# Mutations at the interface of a minibinder and a Citrus TF-B3 domain-containing protein

The starting design was a 69-residue minibinder with three helices and a C-terminal tail, modelled against a TF-B3 domain-containing protein from Citrus. Every structure and every effect on binding described here was predicted by computation, and none was measured.

Target sequence: MPERFKNKIEEMGGSKVVRVIQKQLFWCDTTNQNNRLSIPFKQIENNFLEPEEKQWVVDREKPMENVKLIEPCLNKVTEVTLKKWKMSSTTLNLITTWHKEVLCNAANQLQIGSTVQLYAFRLAHNNNELCFALVNLDLVN

Starting binder sequence: QSAAEIKNEVYRLIQAIEDLGDGRAANPLGPQYASLRSARSRRRFLRRLRRLVARLEAEDDDDDDFFFQ

Structure prediction before any mutation:
């Protein structure tokens, strides 16, 4: 994880940082119609959900709304919804605001083929609130 | 089947191809569909995608991750 992201997470009071996934963005991650970042279950590197959250999102397939996401540019924190989809395969997905607030934010420099890392962390002062950080490894400063 | 219904099914099938196969193989399919100019070519493309997804589904392993079992 880049030092700038570690500093931003610490400024927010974040801790317990784990990497969720590293993947390339595909065309389906970039289309307005789909409006989601796909996180395939088989590519998840670390368990980032508390037992109650797993029950809500994974077992009951309910959305977890208003989850903070630090965007690749670091200058913006947006809220996404985390939702499980069971289609041809099983995925977790960042939805609702993904396309407009994250993908289309030009400062993030996200495109098909971009290599991204998604991290999860906790805000202990706010009941261990789940947050994300999205790193674009191809971002040019 | 309306033009809108065909487009929606094409997008769904492209997502399935990404999920079941190599995600990079799905990357050109959306732009290829967008370049088609006739209903006949669009319906032919849809049938091609249906066959591909059916083949991929027949080959699919159940890969549920034990992290979320």
């Amino acid at each position: 994880m880049p030092e700038r992201f570690k500093n931003k997470i610490e400024e927010m009071g974040g801790s317990k940082v784990v990497r969720v996934i590293q993947k390339q963005l595909f065309w389906c991650d970039t289309t307005n119609q789909n409006n989601r970042l796909s996180i395939p279950f088989k590519q998840i590197e670390n368990n980032f959900l508390e037992p109650e959250e797993k029950q809500w999102v994974v077992d009951r397939e309910k959305p977890m709304e208003n989850v903070k996401l630090i965007e690749p540019c670091l200058n913006k924190v947006t809220e996404v919804t985390l939702k499980k989809w069971k289609m041809s395969s099983t995925t977790l997905n960042l939805i609702t605001t993904w396309h407009k607030e994250v993908l289309c934010n030009a400062a993030n420099q996200l495109q098909i083929g971009s290599t991204v890392q998604l991290y999860a962390f906790r805000l202990a002062h706010n009941n261990n609130e789940l947050c994300f950080a999205l790193v674009n490894l191809d971002l040019v400063n | 089947q309306s033009a809108a219904e065909i487009k929606n099914e094409v997008y769904r099938l492209i997502q399935a191809i990404e999920d079941l196969g190599d995600g990079r193989a799905a990357n050109p399919l959306g732009p290829q569909y967008a370049s088609l100019r006739s209903a006949r070519s669009r319906r032919r493309f849809l049938r091609r995608l249906r066959r591909l997804v059916a083949r991929l589904e027949a080959e699919d392993d159940d890969d549920d991750d034990f992290f979320f079992q």

Helix 1 supplied much of the interface. Its Tyr11, Ile14, Gln15 and Glu18 lay across a target patch formed by Phe26, Trp27 and Cys28, while Asn8 hydrogen-bonded to target Gln33 and Leu20 rested against target Ser88. From helix 2, Asn27 and Pro31 also reached target Trp27. The tail occupied a second site, where Asp65, Phe67 and Phe68 covered the surface around target Phe41, Ile44 and Asn47.

Each step was built on and compared with the reference, meaning the best design up to that point.

## Step 1: Ala16 to Glu and Glu18 to Gln

Mutating Ala16 to Glu and Glu18 to Gln was predicted to strengthen binding, and the variant became the reference. Ala16 had only grazed target Ser88, whereas the longer glutamate lay against Met87 and Ser88 and hydrogen-bonded to the serine's side chain and backbone. Glu18 had formed a salt bridge with target Arg36, but sat near the like charge of Asp29. Neutral Gln18 gave up the bridge and hydrogen-bonded to target Asp29 and the Cys28 backbone.

Binder Asp19 took over the bridge to Arg36 and also engaged target Ser38 and Thr91. Relief of repulsion and the added hydrogen bonds could both have helped, although their shares were not separated.

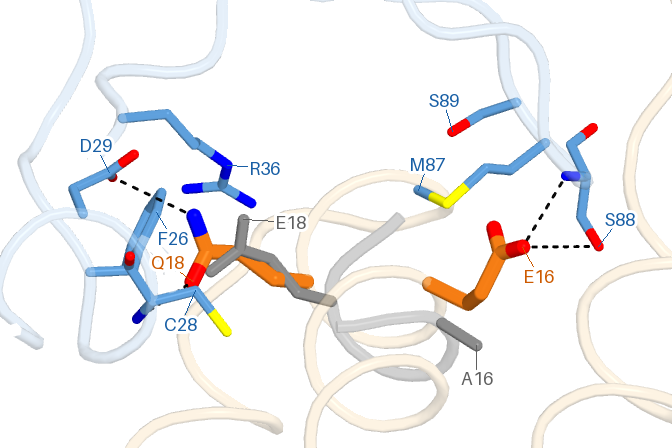
Glu18 to Gln and Ala16 to Glu, with old side chains in gray, new ones in orange, and target residues including Asp29, Arg36 and Ser88 in blue. Only one of the repeated predictions is pictured each time, with dashes for its possible hydrogen bonds; the description keeps to bonds found in a majority of the models.

## Step 2: Asn27 to Val and Phe67 to Lys

The pairing of Asn27 to Val with Phe67 to Lys scored far below the reference and could not be placed reliably on the target. Valine's side chain cannot reproduce the hydrogen bond from binder Asn27 to the target Trp27 backbone, and lysine replaced a ring that had lain along target Ile44 through Asn47. Either loss may have mattered.

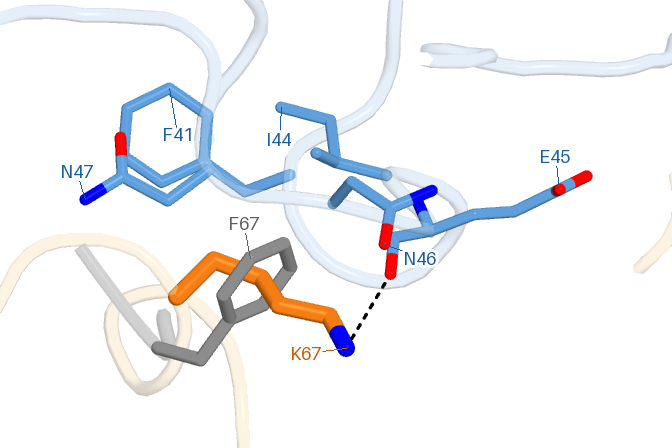
Phe67 to Lys beside target Phe41, Ile44 and Glu45.

## Step 3: Gln18 to Met and Asp64 to His

Changing Gln18 to Met and Asp64 to His was predicted to be highly damaging, and the binding geometry became uncertain. Asp64 had made little contact, so the likelier cause was removal of the Gln18 amide that had bonded to target Cys28 and Asp29.

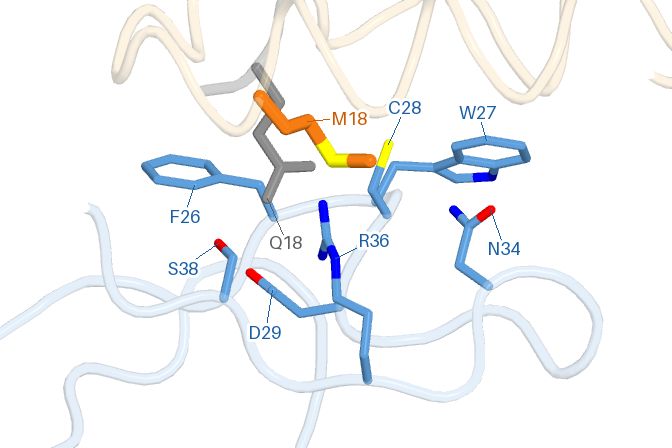
Gln18 to Met, superimposed on the earlier pose, near target Phe26, Cys28 and Asp29.

## Step 4: Asn27 to Gln and Phe67 to Tyr

With Asn27 to Gln and Phe67 to Tyr, the design greatly underperformed in silico. Both mutations were conservative, yet no dependable complex emerged. Glutamine's extra methylene may have misaligned the amide that had met the target Trp27 backbone, though the tyrosine hydroxyl could also have interfered.

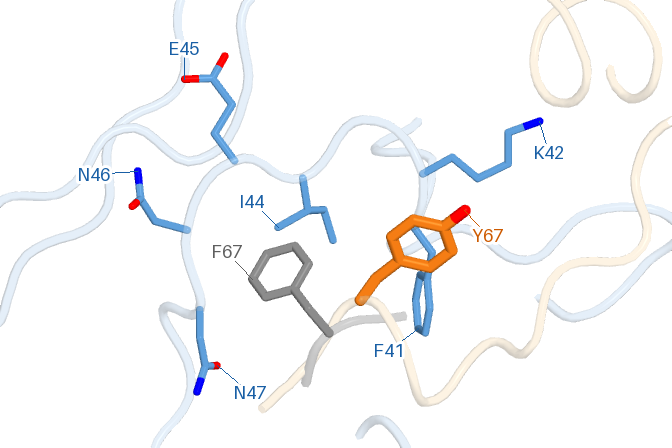
Phe67 to Tyr with target Phe41, Ile44, Asn46 and Asn47.

## Step 5: Phe66 to Ser and Phe67 to Asn

The mutations Phe66 to Ser and Phe67 to Asn were predicted to be tolerated, scoring about level with the reference, which was retained. Ser66 lost the contact with target Phe41, and Asn67 left the target's Ile44 to Asn47 stretch and merely brushed Phe41. These two rings apparently contributed less than their contacts suggested.

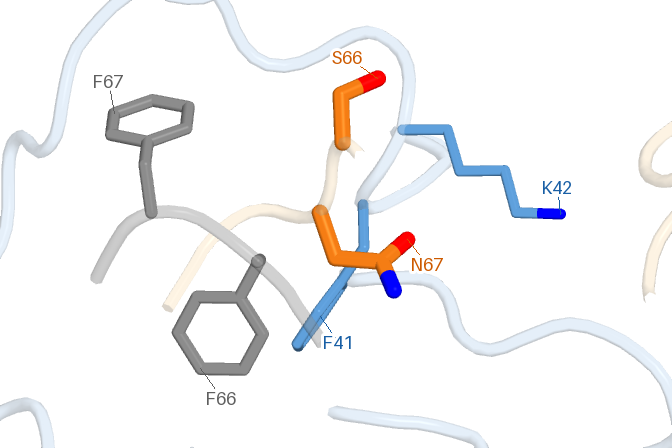
Phe66 to Ser and Phe67 to Asn near target Phe41 and Lys42, with the old binder superimposed on the new pose.

## Step 6: Glu16 to Phe and Phe66 to Ile

Predicted binding weakened sharply with Glu16 to Phe and Phe66 to Ile, and the model settled on no trustworthy arrangement. Since position 66 had just accepted serine, suspicion fell mainly on the loss of the hydrogen bonds between Glu16 and target Ser88.

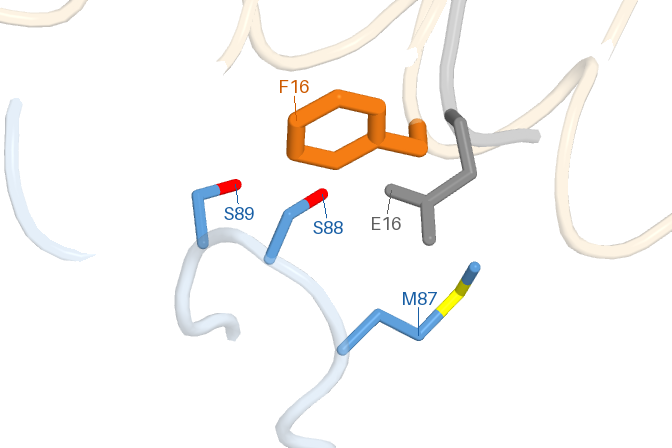
Glu16 to Phe beside target Met87, Ser88 and Ser89.

## Step 7: Asp61 to Glu and Asp64 to Phe

The modelled interface deteriorated greatly on mutating Asp61 to Glu and Asp64 to Phe. Position 61 stayed at the fringe of target Lys42, while Phe64 found no stable partner. Elsewhere, binder Arg24 left target Phe26, and binder Gln15 and Asn27 regained contacts. These modest shifts did not explain so large a decline.

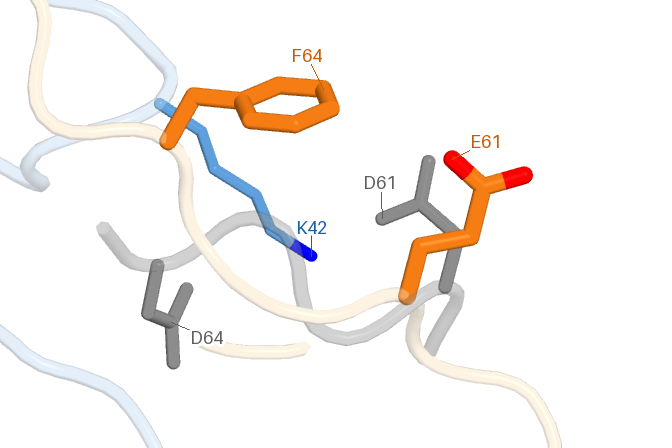
Asp61 to Glu and Asp64 to Phe near target Lys42, with the old binder overlaid on the new pose.

## Step 8: Tyr11 to Trp and Glu57 to Tyr

The variant carrying Tyr11 to Trp and Glu57 to Tyr scored below the reference. Trp11 still lay against target Trp27 and Gln33 and added a hydrogen bond to the latter. In helix 3, Tyr57 touched target Ser88 but lacked the glutamate's hydrogen bond to it, a loss that may have outweighed any gain.

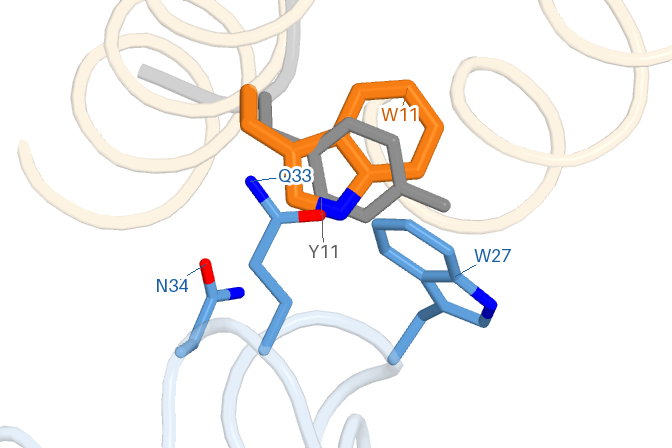
Tyr11 to Trp with target Trp27, Gln33 and Asn34.

## Step 9: Gly30 to Ile and Phe67 to Ala

Together, Gly30 to Ile and Phe67 to Ala were predicted to weaken binding severely, leaving the binder's placement unresolved. Gly30 in helix 2 had sat at the edge of target Trp27. A branched side chain might have crowded that region, although the shortening at position 67 could not be excluded as a cause.

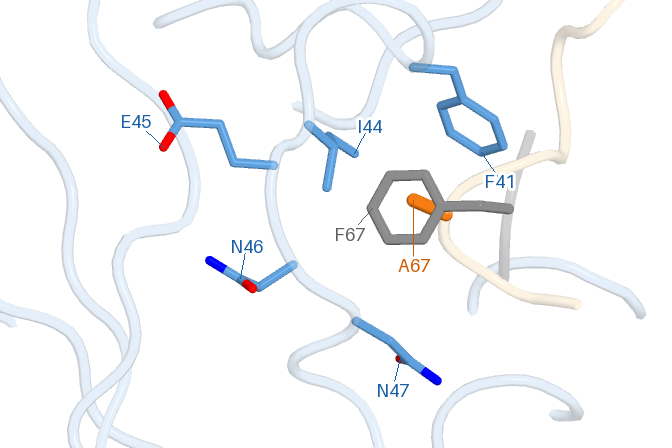
Phe67 to Ala beside target Ile44, Glu45, Asn46 and Asn47.

## Step 10: Ile14 to Leu and Gln18 to Met

Combining Ile14 to Leu with Gln18 to Met gave a design that scored far below the reference and lacked a credible pose. Leucine may have fitted target Trp27 and Cys28 less well than isoleucine. Methionine at position 18 had now accompanied two large declines, consistent with a need for hydrogen bonding there.

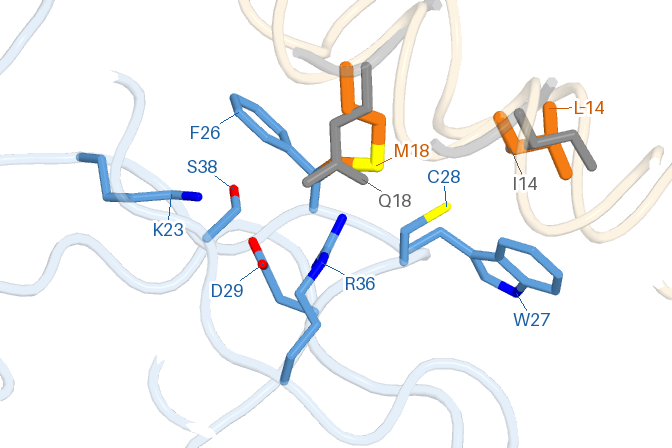
Ile14 to Leu and Gln18 to Met with target Phe26, Trp27, Cys28 and Asp29.

## Step 11: Gln15 to Ala and Phe67 to Pro

Mutating Gln15 to Ala and Phe67 to Pro was predicted to be advantageous, and both joined Glu16 and Gln18 in the new reference. Ala15 kept its contact with target Cys28 but gave up Asn34 and a hydrogen bond to Arg36. Pro67 settled against target Phe41 and the tail rearranged: Phe66 gained target Ile44 and Lys54, while Phe68 gained target Asn46 and lost Phe48 and Leu49. Binder Pro31 also left target Trp27.

Alanine may have stabilized helix 1, or proline may have restrained the tail in a useful shape, but neither was tested alone.

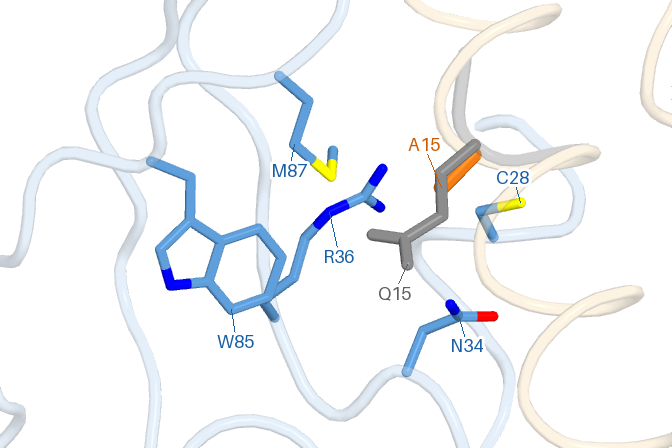
Gln15 to Ala near target Cys28, Asn34 and Arg36.

## Step 12: Glu16 to Phe and Asp65 to Glu

The design with Glu16 to Phe and Asp65 to Glu underperformed the new reference in silico. Phe16 preserved the packing against target Met87 and Ser88 but made neither hydrogen bond, while position 65 remained marginal to target Phe41. As in step 6, bulk seemed a poor substitute for polar bonding to Ser88.

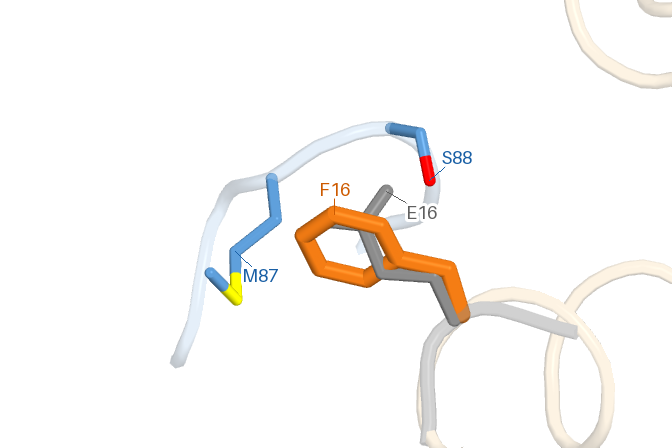
Glu16 to Phe with target Met87 and Ser88.

## Step 13: Asp19 to Ser and Ala26 to Trp

A large loss of predicted binding followed Asp19 to Ser and Ala26 to Trp. Ser19 exchanged the salt bridge with target Arg36 and the contacts with Ser38 and Thr91 for a hydrogen bond from its own backbone to target Ser89. Binder Trp26 found no lasting contact, and Gln18 lost its bond to target Asp29. Disruption of this polar network was a plausible cause.

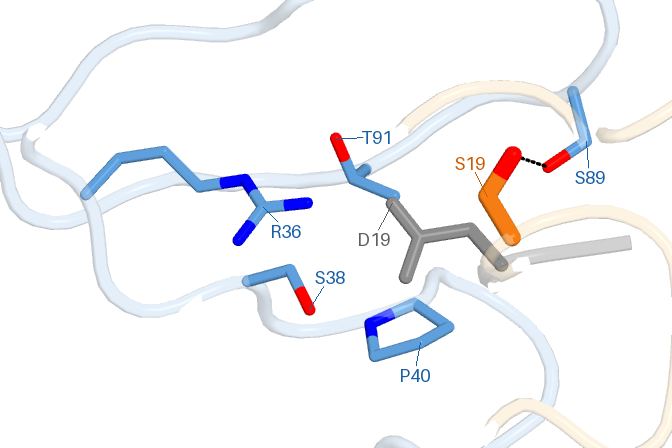
Asp19 to Ser among target Arg36, Ser38, Ser89 and Thr91.

## Step 14: Arg24 to Met and Asp60 to Val

The mutations Arg24 to Met and Asp60 to Val were predicted to be very damaging, and no reliable orientation was found. Binder Arg24 had rested on target Phe26, and Asp60 had formed a salt bridge with target Lys42. Removing both charges ruled out that bridge and may also have disturbed the packing.

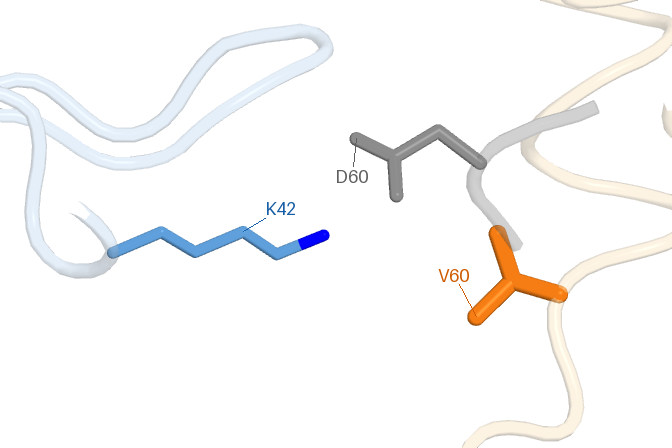
Asp60 to Val, superimposed on the earlier pose, beside target Lys42.

## Step 15: Glu16 to Ala and Gln18 to Glu

Reverting Glu16 to Ala and Gln18 to Glu scored far below the reference. Ala16 lost the hydrogen bonds to target Ser88. Glu18 bonded to the target backbone and reclaimed Arg36, but again lay near target Asp29, and binder Asp19 lost its own bridge. This supported the interpretation of step 1, still without separating the two positions.

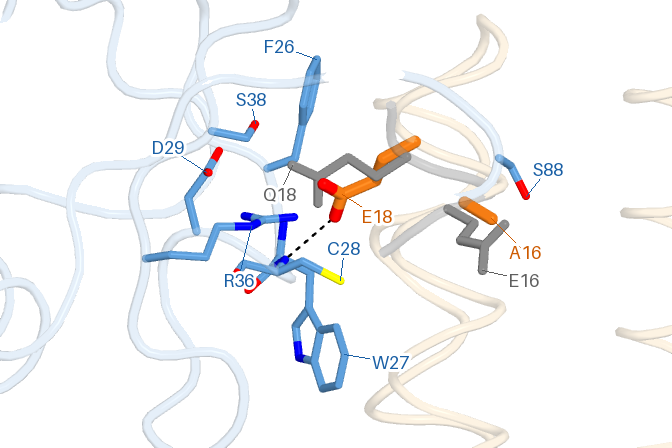
Glu16 to Ala and Gln18 to Glu with target Cys28, Asp29, Arg36 and Ser88.

## Step 16: Ala15 to Lys and Asp60 to Gly

With Ala15 to Lys and Asp60 to Gly, the modelled interface deteriorated markedly. Lys15 gained a hydrogen bond to target Asn34 but brought a positive charge beside Arg36, and Gly60 lost the salt bridge to target Lys42. Poorer electrostatics at either site could have outweighed the added contacts.

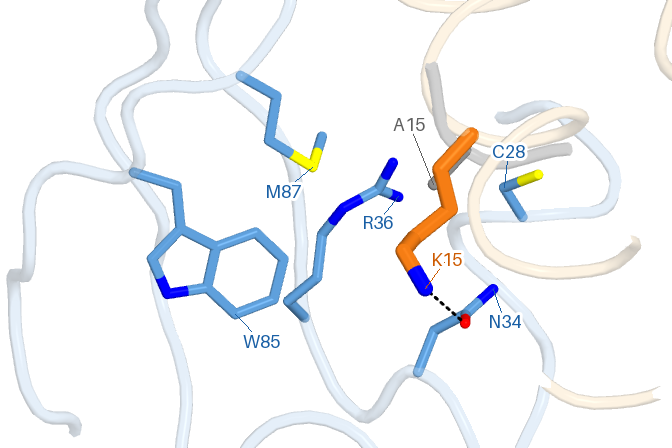
Ala15 to Lys near target Cys28, Asn34 and Arg36.

## Step 17: Tyr11 to Asn and Gly30 to Trp

Changing Tyr11 to Asn and Gly30 to Trp was predicted to weaken binding greatly. Asn11 no longer reached target Trp27 or Gln33, and binder Ile14 also lost Trp27. The new Trp30 did lie against that target ring, but apparently could not replace the cover provided by helix 1.

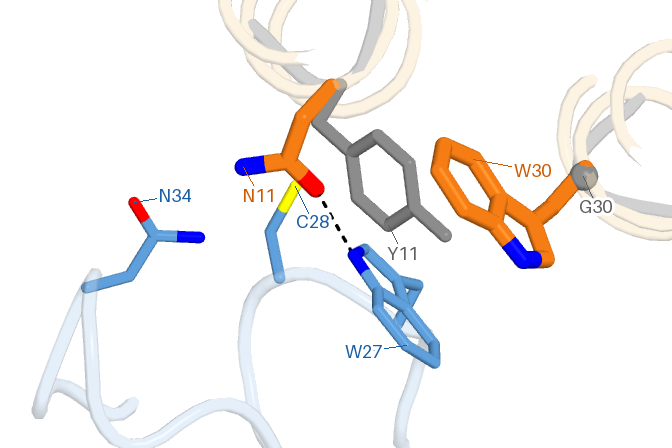
Tyr11 to Asn and Gly30 to Trp around target Trp27, Cys28 and Asn34, with the old binder overlaid on the new pose.

## The final design and what the predictions favored

The best design was that of step 11, which carried Gln15 to Ala, Ala16 to Glu, Glu18 to Gln and Phe67 to Pro. It outperformed the start in silico, and its interface was predicted with confidence.

Final binder sequence: QSAAEIKNEVYRLIAEIQDLGDGRAANPLGPQYASLRSARSRRRFLRRLRRLVARLEAEDDDDDDFPFQ

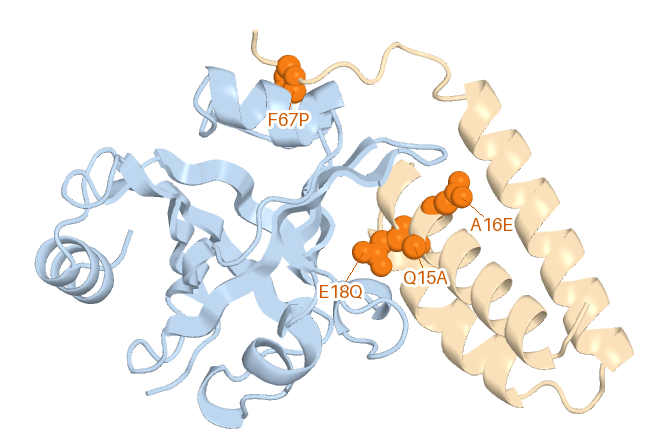
The whole final complex, with the target in pale blue, the binder in pale orange and side chains that differ from the start as orange spheres.

Because mutations came in pairs, preferences at single positions remained inferences. The predictions favored an interface carried by helix 1, with an aromatic residue at position 11 and isoleucine at 14 against target Trp27, and a small residue at 15 beside target Cys28. Around this packing, they favored matched polar groups: glutamate at 16 for target Ser88, a neutral amide at 18 for target Cys28 and Asp29, and aspartate at 19 for target Arg36.

Beyond that helix, the favored design kept binder Arg24, Asn27, Glu57 and Asp60, which met target Phe26, the Trp27 backbone, Ser88 and Lys42, respectively. The tail did not require an aromatic residue at 67, and the best version placed proline there between two phenylalanines. The predictions disfavored variants that put hydrophobic side chains in place of hydrogen-bonding ones, added bulk at binder positions 26 or 30, or set like charges beside target Asp29 or Arg36.